# A nanobody interface on an Ignavibacteria N-acetyltransferase

The site on this N-acetyltransferase from Ignavibacteria poses a problem of mixed chemistry. Greasy and polar side chains lie side by side across its strands, loops and a helix, so a binder has to cover the former without leaving the latter short of hydrogen-bond partners. The binder here is a nanobody (VHH) of 114 residues.

Target sequence: MNDEVKHSKEKQLFFIDIGNQRAELKYFMETENVMNVMNTYVPDSLRGKGIAGKLVEECLHYAKENSCRIIPSCSYVYSYIKKHPEFEAMLLNE

Starting nanobody: QVQLVESGGGLVQAGGSLRLSCAASGSISSINDVGWYRQAPGKQRELVAAIYQYVGEKYADSVKGRFTLSRDNAKNTVYLQMNSLKPEDTAVYYCNVIDYQLYWGQGTQVTVSS

A model of the two together, with the target as the first chain:
């Protein structure tokens, strides 16, 4: 099974390919240190397998390693962060 | 499939005001995450003002108290009211909207003369 999360910095994309289907998380670097996580998409046939969580977790670990703050521009990512206190400090504060 | 068109730029003397507009058209579902950015020649694009649905409003320190971001959801339009303009505000101003993906406008030139 191809369950490893891959990252394309060029496309600002984290993704998992399973068969001919792709689940993905799209982001936009606002600055060198601020990542806006825009969308998380999982095909219907791949839902319920924890795939969205894998994408978000890999994205957040990458952001943490690069000292980035996070702007969640999608509800899934926002909810994920609120449920995982180890990432909550990464939210961009005003 | 979404197009953003900025308008309202121009030449203004220091201390003056301008109001920028950014009209979104096409298959847009919301303007919940919107921003204004600017880029002066030879510099990186920087955030001026934004509304983030889950984070709130953010303004660059250099514009706080002078610029106000607003939205008209019925018209799918984002505004930037710029007061007390300074020569260092001279730049091309871009709006963006995040609606499942990132959309940018073409930019509008703002020139503030002393």
């Amino acid at each position: 099974m191809n369950d490893e999360v891959k990252h394309s910095k060029e496309k600002q994309l984290f993704f998992i390919d399973i068969g001919n289907q792709r689940a993905e998380l799209k982001y936009f670097m606002e600055t060198e240190n601020v990542m806006n996580v825009m969308n998380t998409y999982v095909p219907d046939s791949l839902r319920g397998k924890g795939i969205a969580g894998k994408l978000v977790e890999e994205c957040l670990h990458y952001a943490k390693e690069n000292s980035c703050r996070i702007i969640p521009s999608c509800s899934y990512v926002y909810s994920y962060i609120k449920k995982h206190p180890e990432f909550e400090a990464m939210l961009l504060n005003e | 499939q979404v197009q953003l068109v900025e308008s309202g730029g121009g030449l203004v003397q220091a201390g003056g005001s301008l109001r920028l507009s950014c009209a979104a058209s096409g298959s847009i579902s919301s303007i919940n995450d919107v921003g204004w950015y600017r880029q002066a020649p030879g510099k990186q694009r920087e955030l001026v003002a934004a509304i983030y649905q889950y984070v709130g409003e953010k303004y660059a320190d250099s514009v706080k108290g002078r610029f106000t971001l607003s939205r008209d959801n019925a018209k799918n339009t984002v505004y930037l009211q710029m007061n007390s303009l300074k020569p260092e505000d001279t730049a091309v101003y871009y709006c963006n909207v995040i609606d499942y993906q990132l959309y940018w406008g073409q930019g509008t030139q703002v020139t503030v003369s002393s």

Residues are numbered sequentially along each chain, without an antibody numbering scheme. Every structure, and every gain, loss or lack of change, is a computational estimate rather than a measurement. Each variant is built on and compared with the template, the best design up to that point, and mutations always refer to the binder.

## CDR2 and the surface around target Ile71

The binder with p.Tyr52Asn is predicted to underperform the template. In CDR2, Tyr52 hydrogen-bonds to target Glu30 and rests against target Ile71. The shorter asparagine does neither and bonds instead to the backbone of target Pro72. The pose shifts, and framework Tyr37 trades target Glu30 for Asn36. The new bonds apparently do not make up for the tyrosine's reach and ring.

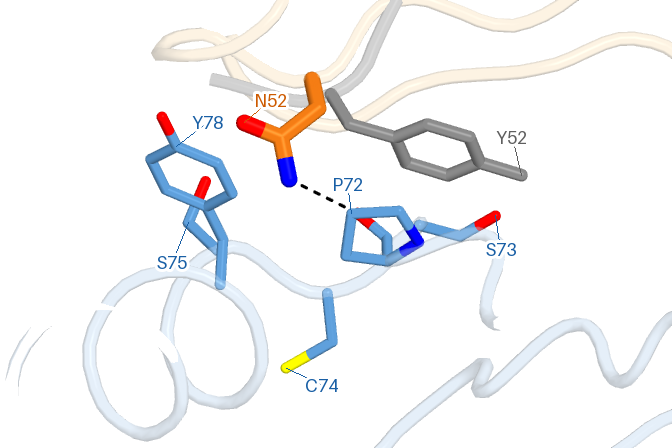
p.Tyr52Asn near target Pro72, Ser73 and Tyr78, with the old binder laid onto the new pose, the old side chain gray, the new one orange and target residues blue. Each close-up shows one of several predicted models, with close polar atoms joined by dashes; only those that persist from model to model count as bonds in the text.

The next variant carries p.Val55Asn and is probably a far worse binder. Val55, also in CDR2, lies against target Ile71 and Leu92, whereas the asparagine variant cannot be placed reliably on the target. An amide is presumably a poor match for these aliphatic neighbours.

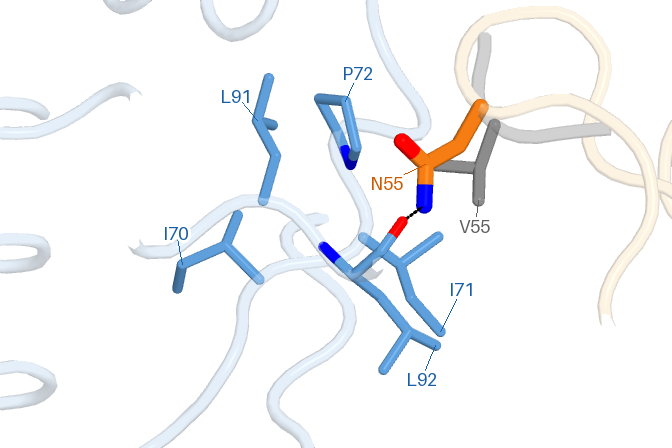
p.Val55Asn beside target Ile71, Pro72 and Leu92.

When p.Tyr52Val, p.Tyr54Ser and p.Leu102Thr are applied, binding is expected to weaken sharply. In the template, Tyr54 of CDR2 covers target Pro72, Ser75 and Tyr78, and Leu102 of CDR3 covers target Phe28 and Met38. No dependable pose emerges once these two and Tyr52 shrink, and the loss cannot be assigned to any one of them.

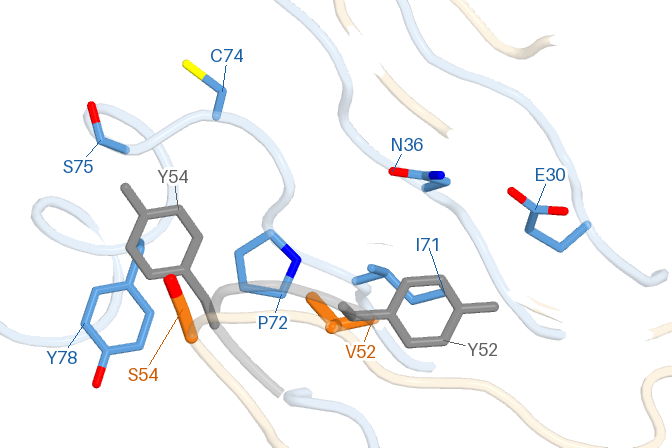
p.Tyr54Ser and p.Tyr52Val with target Glu30, Ile71, Pro72 and Tyr78.

## CDR3 and the patch from target Pro72 to Tyr78

According to the prediction, p.Asn96Leu with p.Ile98Gln makes the binder worse at holding the target. In CDR3, Asn96 only grazes target Phe28, and leucine there finds no lasting contact. Ile98 sits against target Met38 and Ser73; glutamine gives up that packing for hydrogen bonds to target Asn36 and Ser73. Uncovering the methionine may cost more than these bonds return.

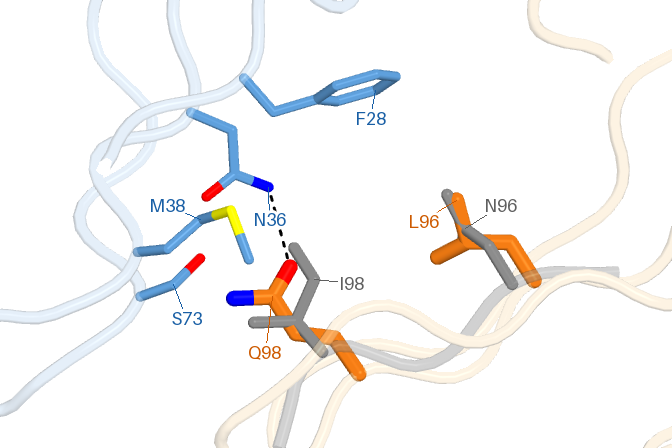
p.Ile98Gln and p.Asn96Leu with target Phe28, Asn36, Met38 and Ser73.

Consider p.Tyr54Trp. Relative to the template, predicted affinity is lowered. The indole keeps the tyrosine's contacts with target Pro72, Ser75 and Tyr78 and extends to Ser73 and Cys74. The contacts do not explain the decline, but they show that touching more surface need not help.

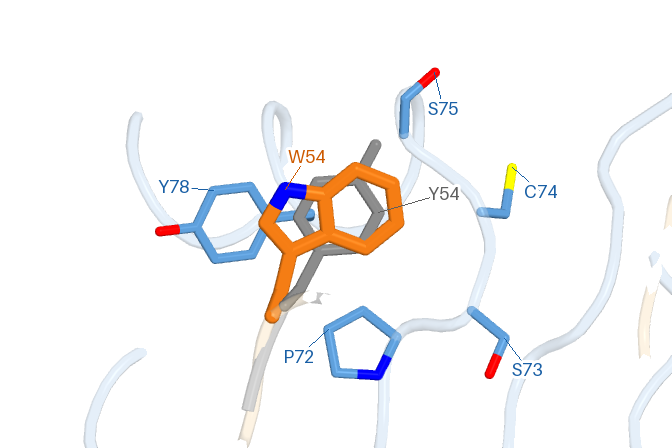
p.Tyr54Trp against target Pro72, Ser73, Cys74, Ser75 and Tyr78.

For p.Asp33Tyr, p.Tyr54Val and p.Leu102Asp together, modelled binding worsens greatly, and the complex has no trustworthy pose. Asp33 of CDR1 hydrogen-bonds to target Ser73 in the template. Replacing it with a bulky ring, removing the ring at position 54 and putting a charge beside target Phe28 and Met38 could each contribute.

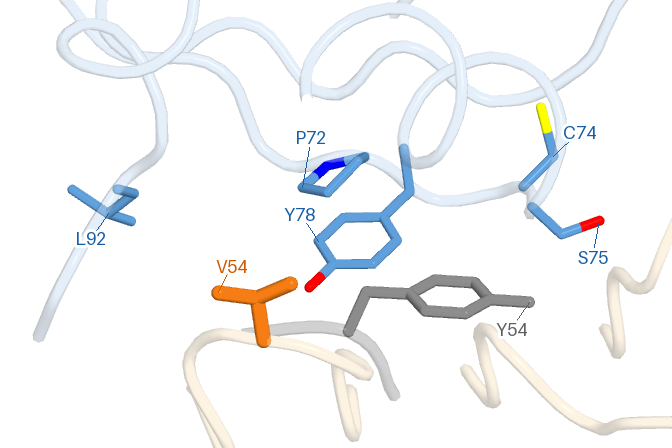
p.Tyr54Val near target Pro72, Ser75 and Tyr78.

The binder with p.Tyr54Ile and p.Leu102Trp is predicted to fall far short of the template, and its placement is uncertain. Both new side chains are hydrophobic, so shape may be at issue: isoleucine offers no flat face to target Pro72 and Tyr78, and tryptophan may crowd target Phe28 and Met38.

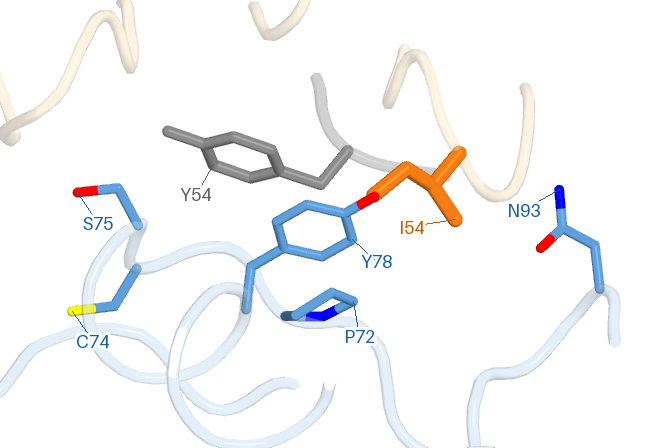
p.Tyr54Ile near target Pro72, Ser75 and Tyr78.

The combination of p.Asp33Ala, p.Ile98Leu and p.Leu102Met is probably a neutral change. Alanine loses the bond to target Ser73, but neighbouring binder Asn32 picks up that residue's backbone, and the backbone of binder Tyr100 bonds to target Asn39. Leu98 still covers target Met38, and Met102 retains leucine's partners. Asp33 thus appears dispensable in this setting, perhaps through compensation. The template is unchanged.

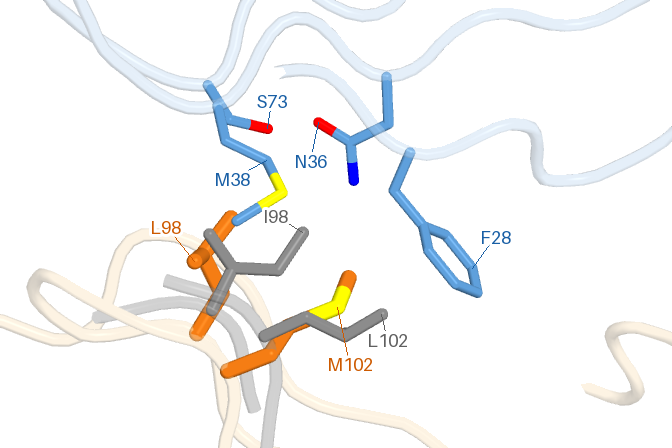
p.Ile98Leu and p.Leu102Met with target Phe28, Met38 and Ser73.

## CDR1, CDR3 and the surface around target Met38

When p.Asn32Lys, p.Glu57Ile and p.Ile98Leu are applied, binding is expected to strengthen. Asn32 of CDR1 has no steady partner in the template, whereas the long lysine hydrogen-bonds to the backbones of target Met38 and Ser73 and packs against the latter. Binder Asp33 gains a bond to target Asn36, and Leu98 stays on Met38. In CDR2, Ile57 makes no stable contact, but replaces an acid that brushes target Glu94. The lysine is a plausible contributor, though it is not tested alone. This variant becomes the template.

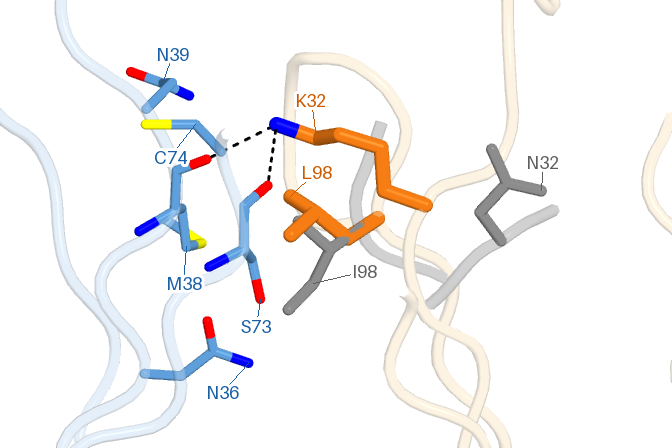
p.Ile98Leu and p.Asn32Lys with target Asn36, Met38 and Ser73.

According to the prediction, p.Tyr54Ile, p.Val55Pro and p.Leu98Thr make the binder far worse at holding the target, with no convincing pose. They remove the ring covering target Pro72 through Ser75 and Tyr78, constrain the CDR2 backbone beside target Ile71, and shorten the side chain on target Met38. Their effects cannot be separated.

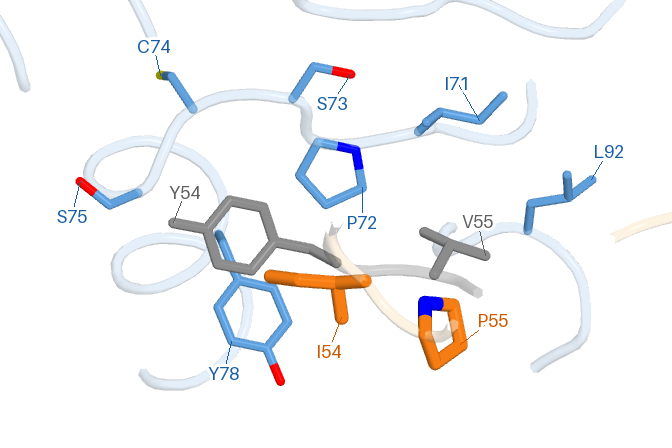
p.Tyr54Ile and p.Val55Pro near target Ile71, Pro72 and Tyr78, with the variant laid onto the earlier design's pose.

Consider p.Asp33Glu with p.Leu98Ile. Predicted affinity drops far below the template's. Ile98, the starting residue, still covers target Met38. Glu33 keeps the bond to target Asn36, but loses target Ser73 and brings its charge close to target Glu30. Binder Lys32 also loses its backbone bonds. Repulsion and a disturbed polar network are likely causes, despite the conservative look of both mutations.

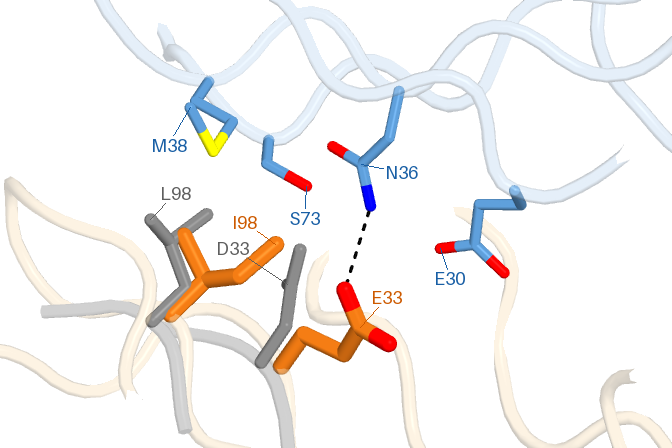
p.Asp33Glu and p.Leu98Ile with target Glu30, Asn36, Met38 and Ser73.

With p.Lys58Leu, p.Tyr100Gly and p.Leu102Met, modelled binding worsens. In CDR2, Leu58 packs on target Leu92, which the lysine only skims in this template, and Met102 preserves leucine's contacts. However, Tyr100 of CDR3 lies against target Asn39 and bonds to it through its backbone, while glycine hardly reaches it. Binder Lys32 lets go of target Met38 and Ser73 too, possibly because a more flexible CDR3 supports it less well.

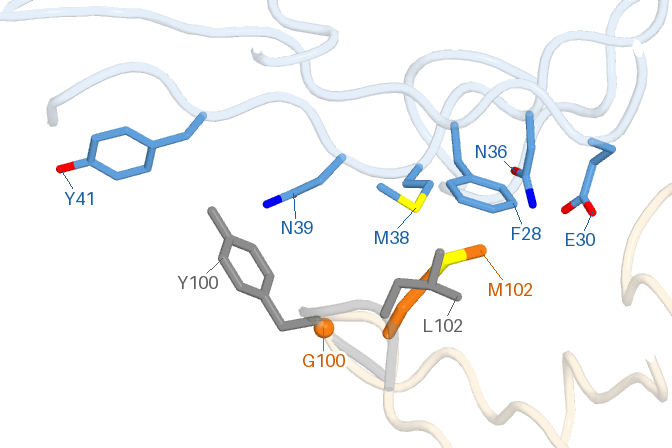
p.Leu102Met and p.Tyr100Gly with target Phe28, Met38 and Asn39.

The binder with p.Asp99Leu and p.Leu102Gln is predicted to outbind the template. Position 99 in CDR3 has no steady target contact before or after. Gln102 lies against target Phe28 and Met38 as leucine does, so this position accepts a neutral polar side chain. Binder Tyr37 gains packing on Phe28, while Lys32 loses its packing on target Ser73 and Tyr100 its bond to target Asn39. These mixed changes do not clearly explain the gain. Both mutations enter the template.

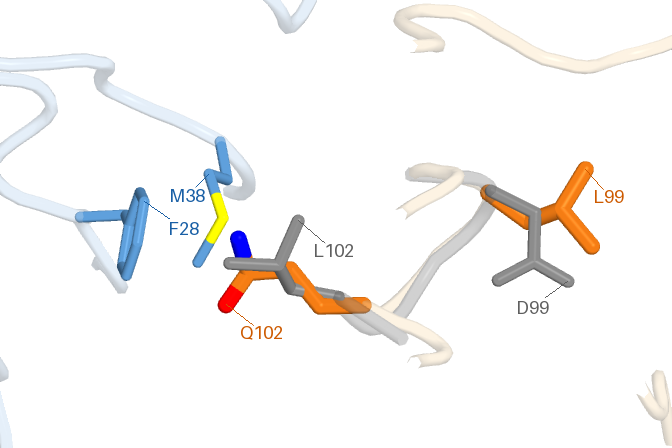
p.Leu102Gln and p.Asp99Leu with target Phe28 and Met38.

## CDR2 and the neighbouring loops

The variant pairing p.Tyr54Gln with p.Leu98Gln is probably a far worse binder, and it has no well-defined pose. Flexible amides replace both the ring on target Pro72 and Tyr78 and the leucine on target Met38. The tolerance for glutamine at position 102 apparently does not extend to this pair.

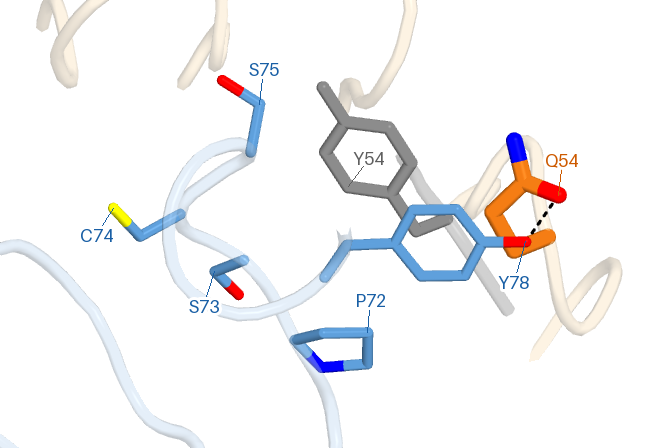
p.Tyr54Gln near target Pro72, Ser75 and Tyr78.

When p.Val34Met is applied, binding is expected to remain about the same. Neither side chain at this CDR1 position touches the target steadily, which fits the neutral result. The template keeps valine.

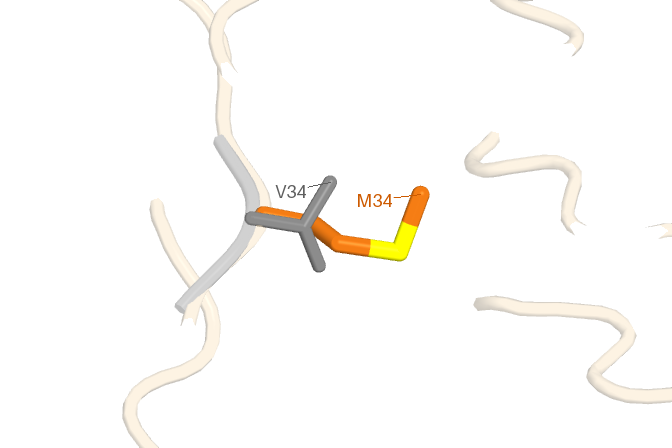
p.Val34Met, with no target residue close enough to be drawn.

According to the prediction, p.Val55Met with p.Ile57Tyr makes the binder much worse at holding the target. The longer Met55 leaves target Ile71 for Pro72, Leu91 and Leu92, and Tyr57 finds no stable partner. Binder Asp33 comes close to the like charge of target Glu30, and binder Tyr37 loses target Phe28. Extra bulk in CDR2 may unsettle the wider interface.

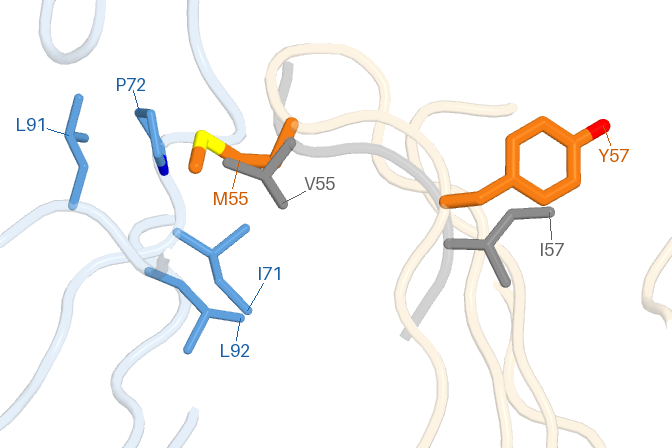
p.Val55Met and p.Ile57Tyr with target Ile71, Pro72, Leu91 and Leu92.

Consider p.Gln53Ile. Relative to the template, predicted affinity is raised. Gln53 sits between the CDR2 tyrosines without a steady contact, whereas isoleucine packs against target Ser73. The branched side chain probably adds a close fit while leaving its neighbours' contacts intact. This mutation, tested alone, joins the template.

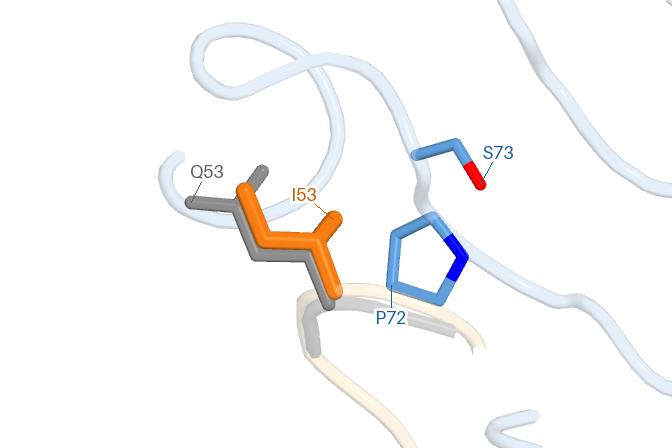
p.Gln53Ile beside target Pro72 and Ser73.

For p.Tyr54Glu with p.Ile57Arg, modelled binding worsens severely, and no reliable pose is found. Ile57 has no steady contact to lose, so the likelier cause is exchanging the ring on target Pro72 and Tyr78 for a carboxylate, although the arginine may share in it.

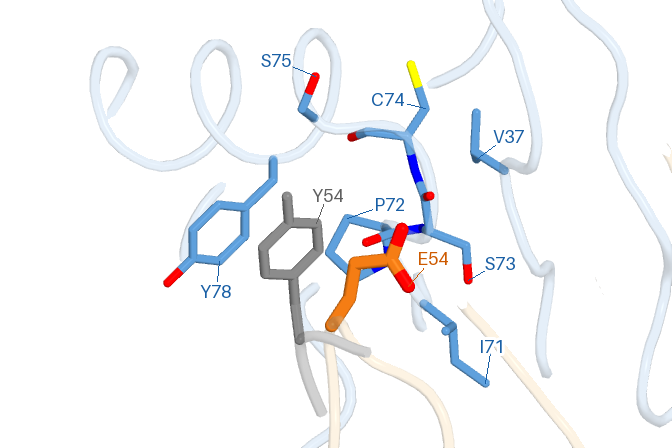
p.Tyr54Glu near target Pro72, Ser73 and Tyr78, with the variant laid onto the earlier design's pose.

The binder with p.Tyr52His and p.Tyr54His is predicted to underperform the template by a wide margin. His52 still bonds to target Glu30 and touches Ile71, but no longer packs against the glutamate. His54 keeps target Pro72 and Tyr78 while losing Ser73 and Ser75, and binder Lys32 loses its bond to the Ser73 backbone. The smaller, more polar rings seem to fill these places incompletely.

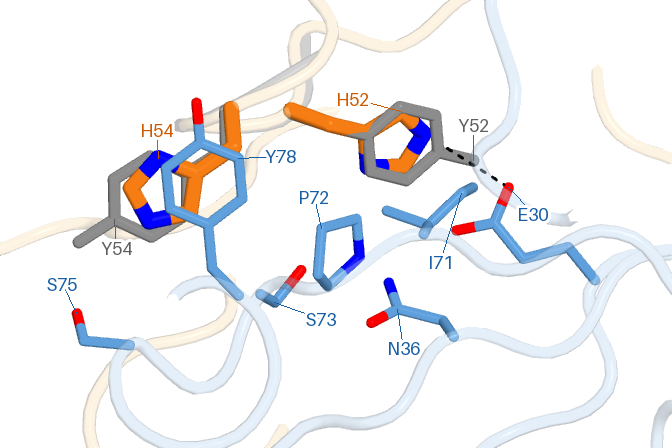
p.Tyr54His and p.Tyr52His with target Glu30, Ile71, Pro72 and Tyr78.

## The assembled interface

The best design carries p.Asn32Lys, p.Gln53Ile, p.Glu57Ile, p.Ile98Leu, p.Asp99Leu and p.Leu102Gln. It is predicted to bind far better than the starting nanobody, and its interface is modelled with confidence.

Final nanobody: QVQLVESGGGLVQAGGSLRLSCAASGSISSIKDVGWYRQAPGKQRELVAAIYIYVGIKYADSVKGRFTLSRDNAKNTVYLQMNSLKPEDTAVYYCNVLLYQQYWGQGTQVTVSS

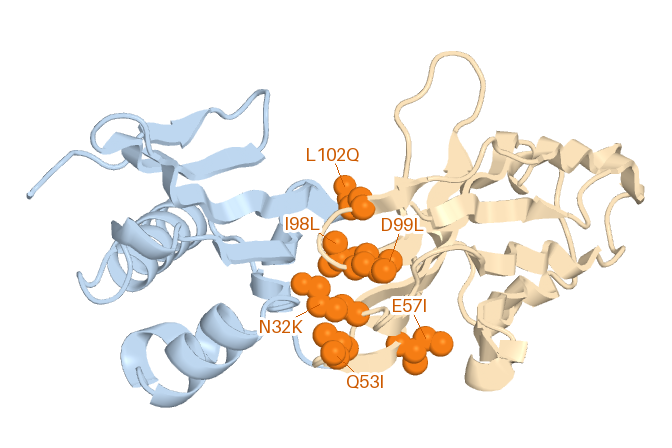
The whole final complex, with the target pale blue, the binder pale orange and side chains that differ from the start shown as orange spheres.

The predictions favor a CDR2 built from closely fitted side chains: Tyr52 reaching target Glu30 and Ile71, Ile53 against target Ser73, Tyr54 across target Pro72, Ser73, Ser75 and Tyr78, and compact, nonpolar Val55 on target Ile71. Every variant that replaces Tyr52, Tyr54 or Val55 fares worse, though most carry other mutations too. At the end of this loop, Lys58 rests on target Leu92 and forms a salt bridge with target Glu94.

In CDR1, they favor a long donor, Lys32, for the backbones of target Met38 and Ser73, beside a short Asp33 bonding to target Asn36 and Ser73. Target Met38 is best served by an aliphatic residue at binder position 98, here leucine. Position 102 accepts an uncharged side chain of moderate size, here glutamine, against target Phe28 and Met38. Framework Tyr37 and Trp104 also cover Phe28, with Tyr37 bonding to target Glu30.

The predictions argue against extending an acid toward target Glu30, placing amides at binder positions 55 or 98, and swapping the CDR2 tyrosines for smaller or larger residues, even when the replacement touches more of the target.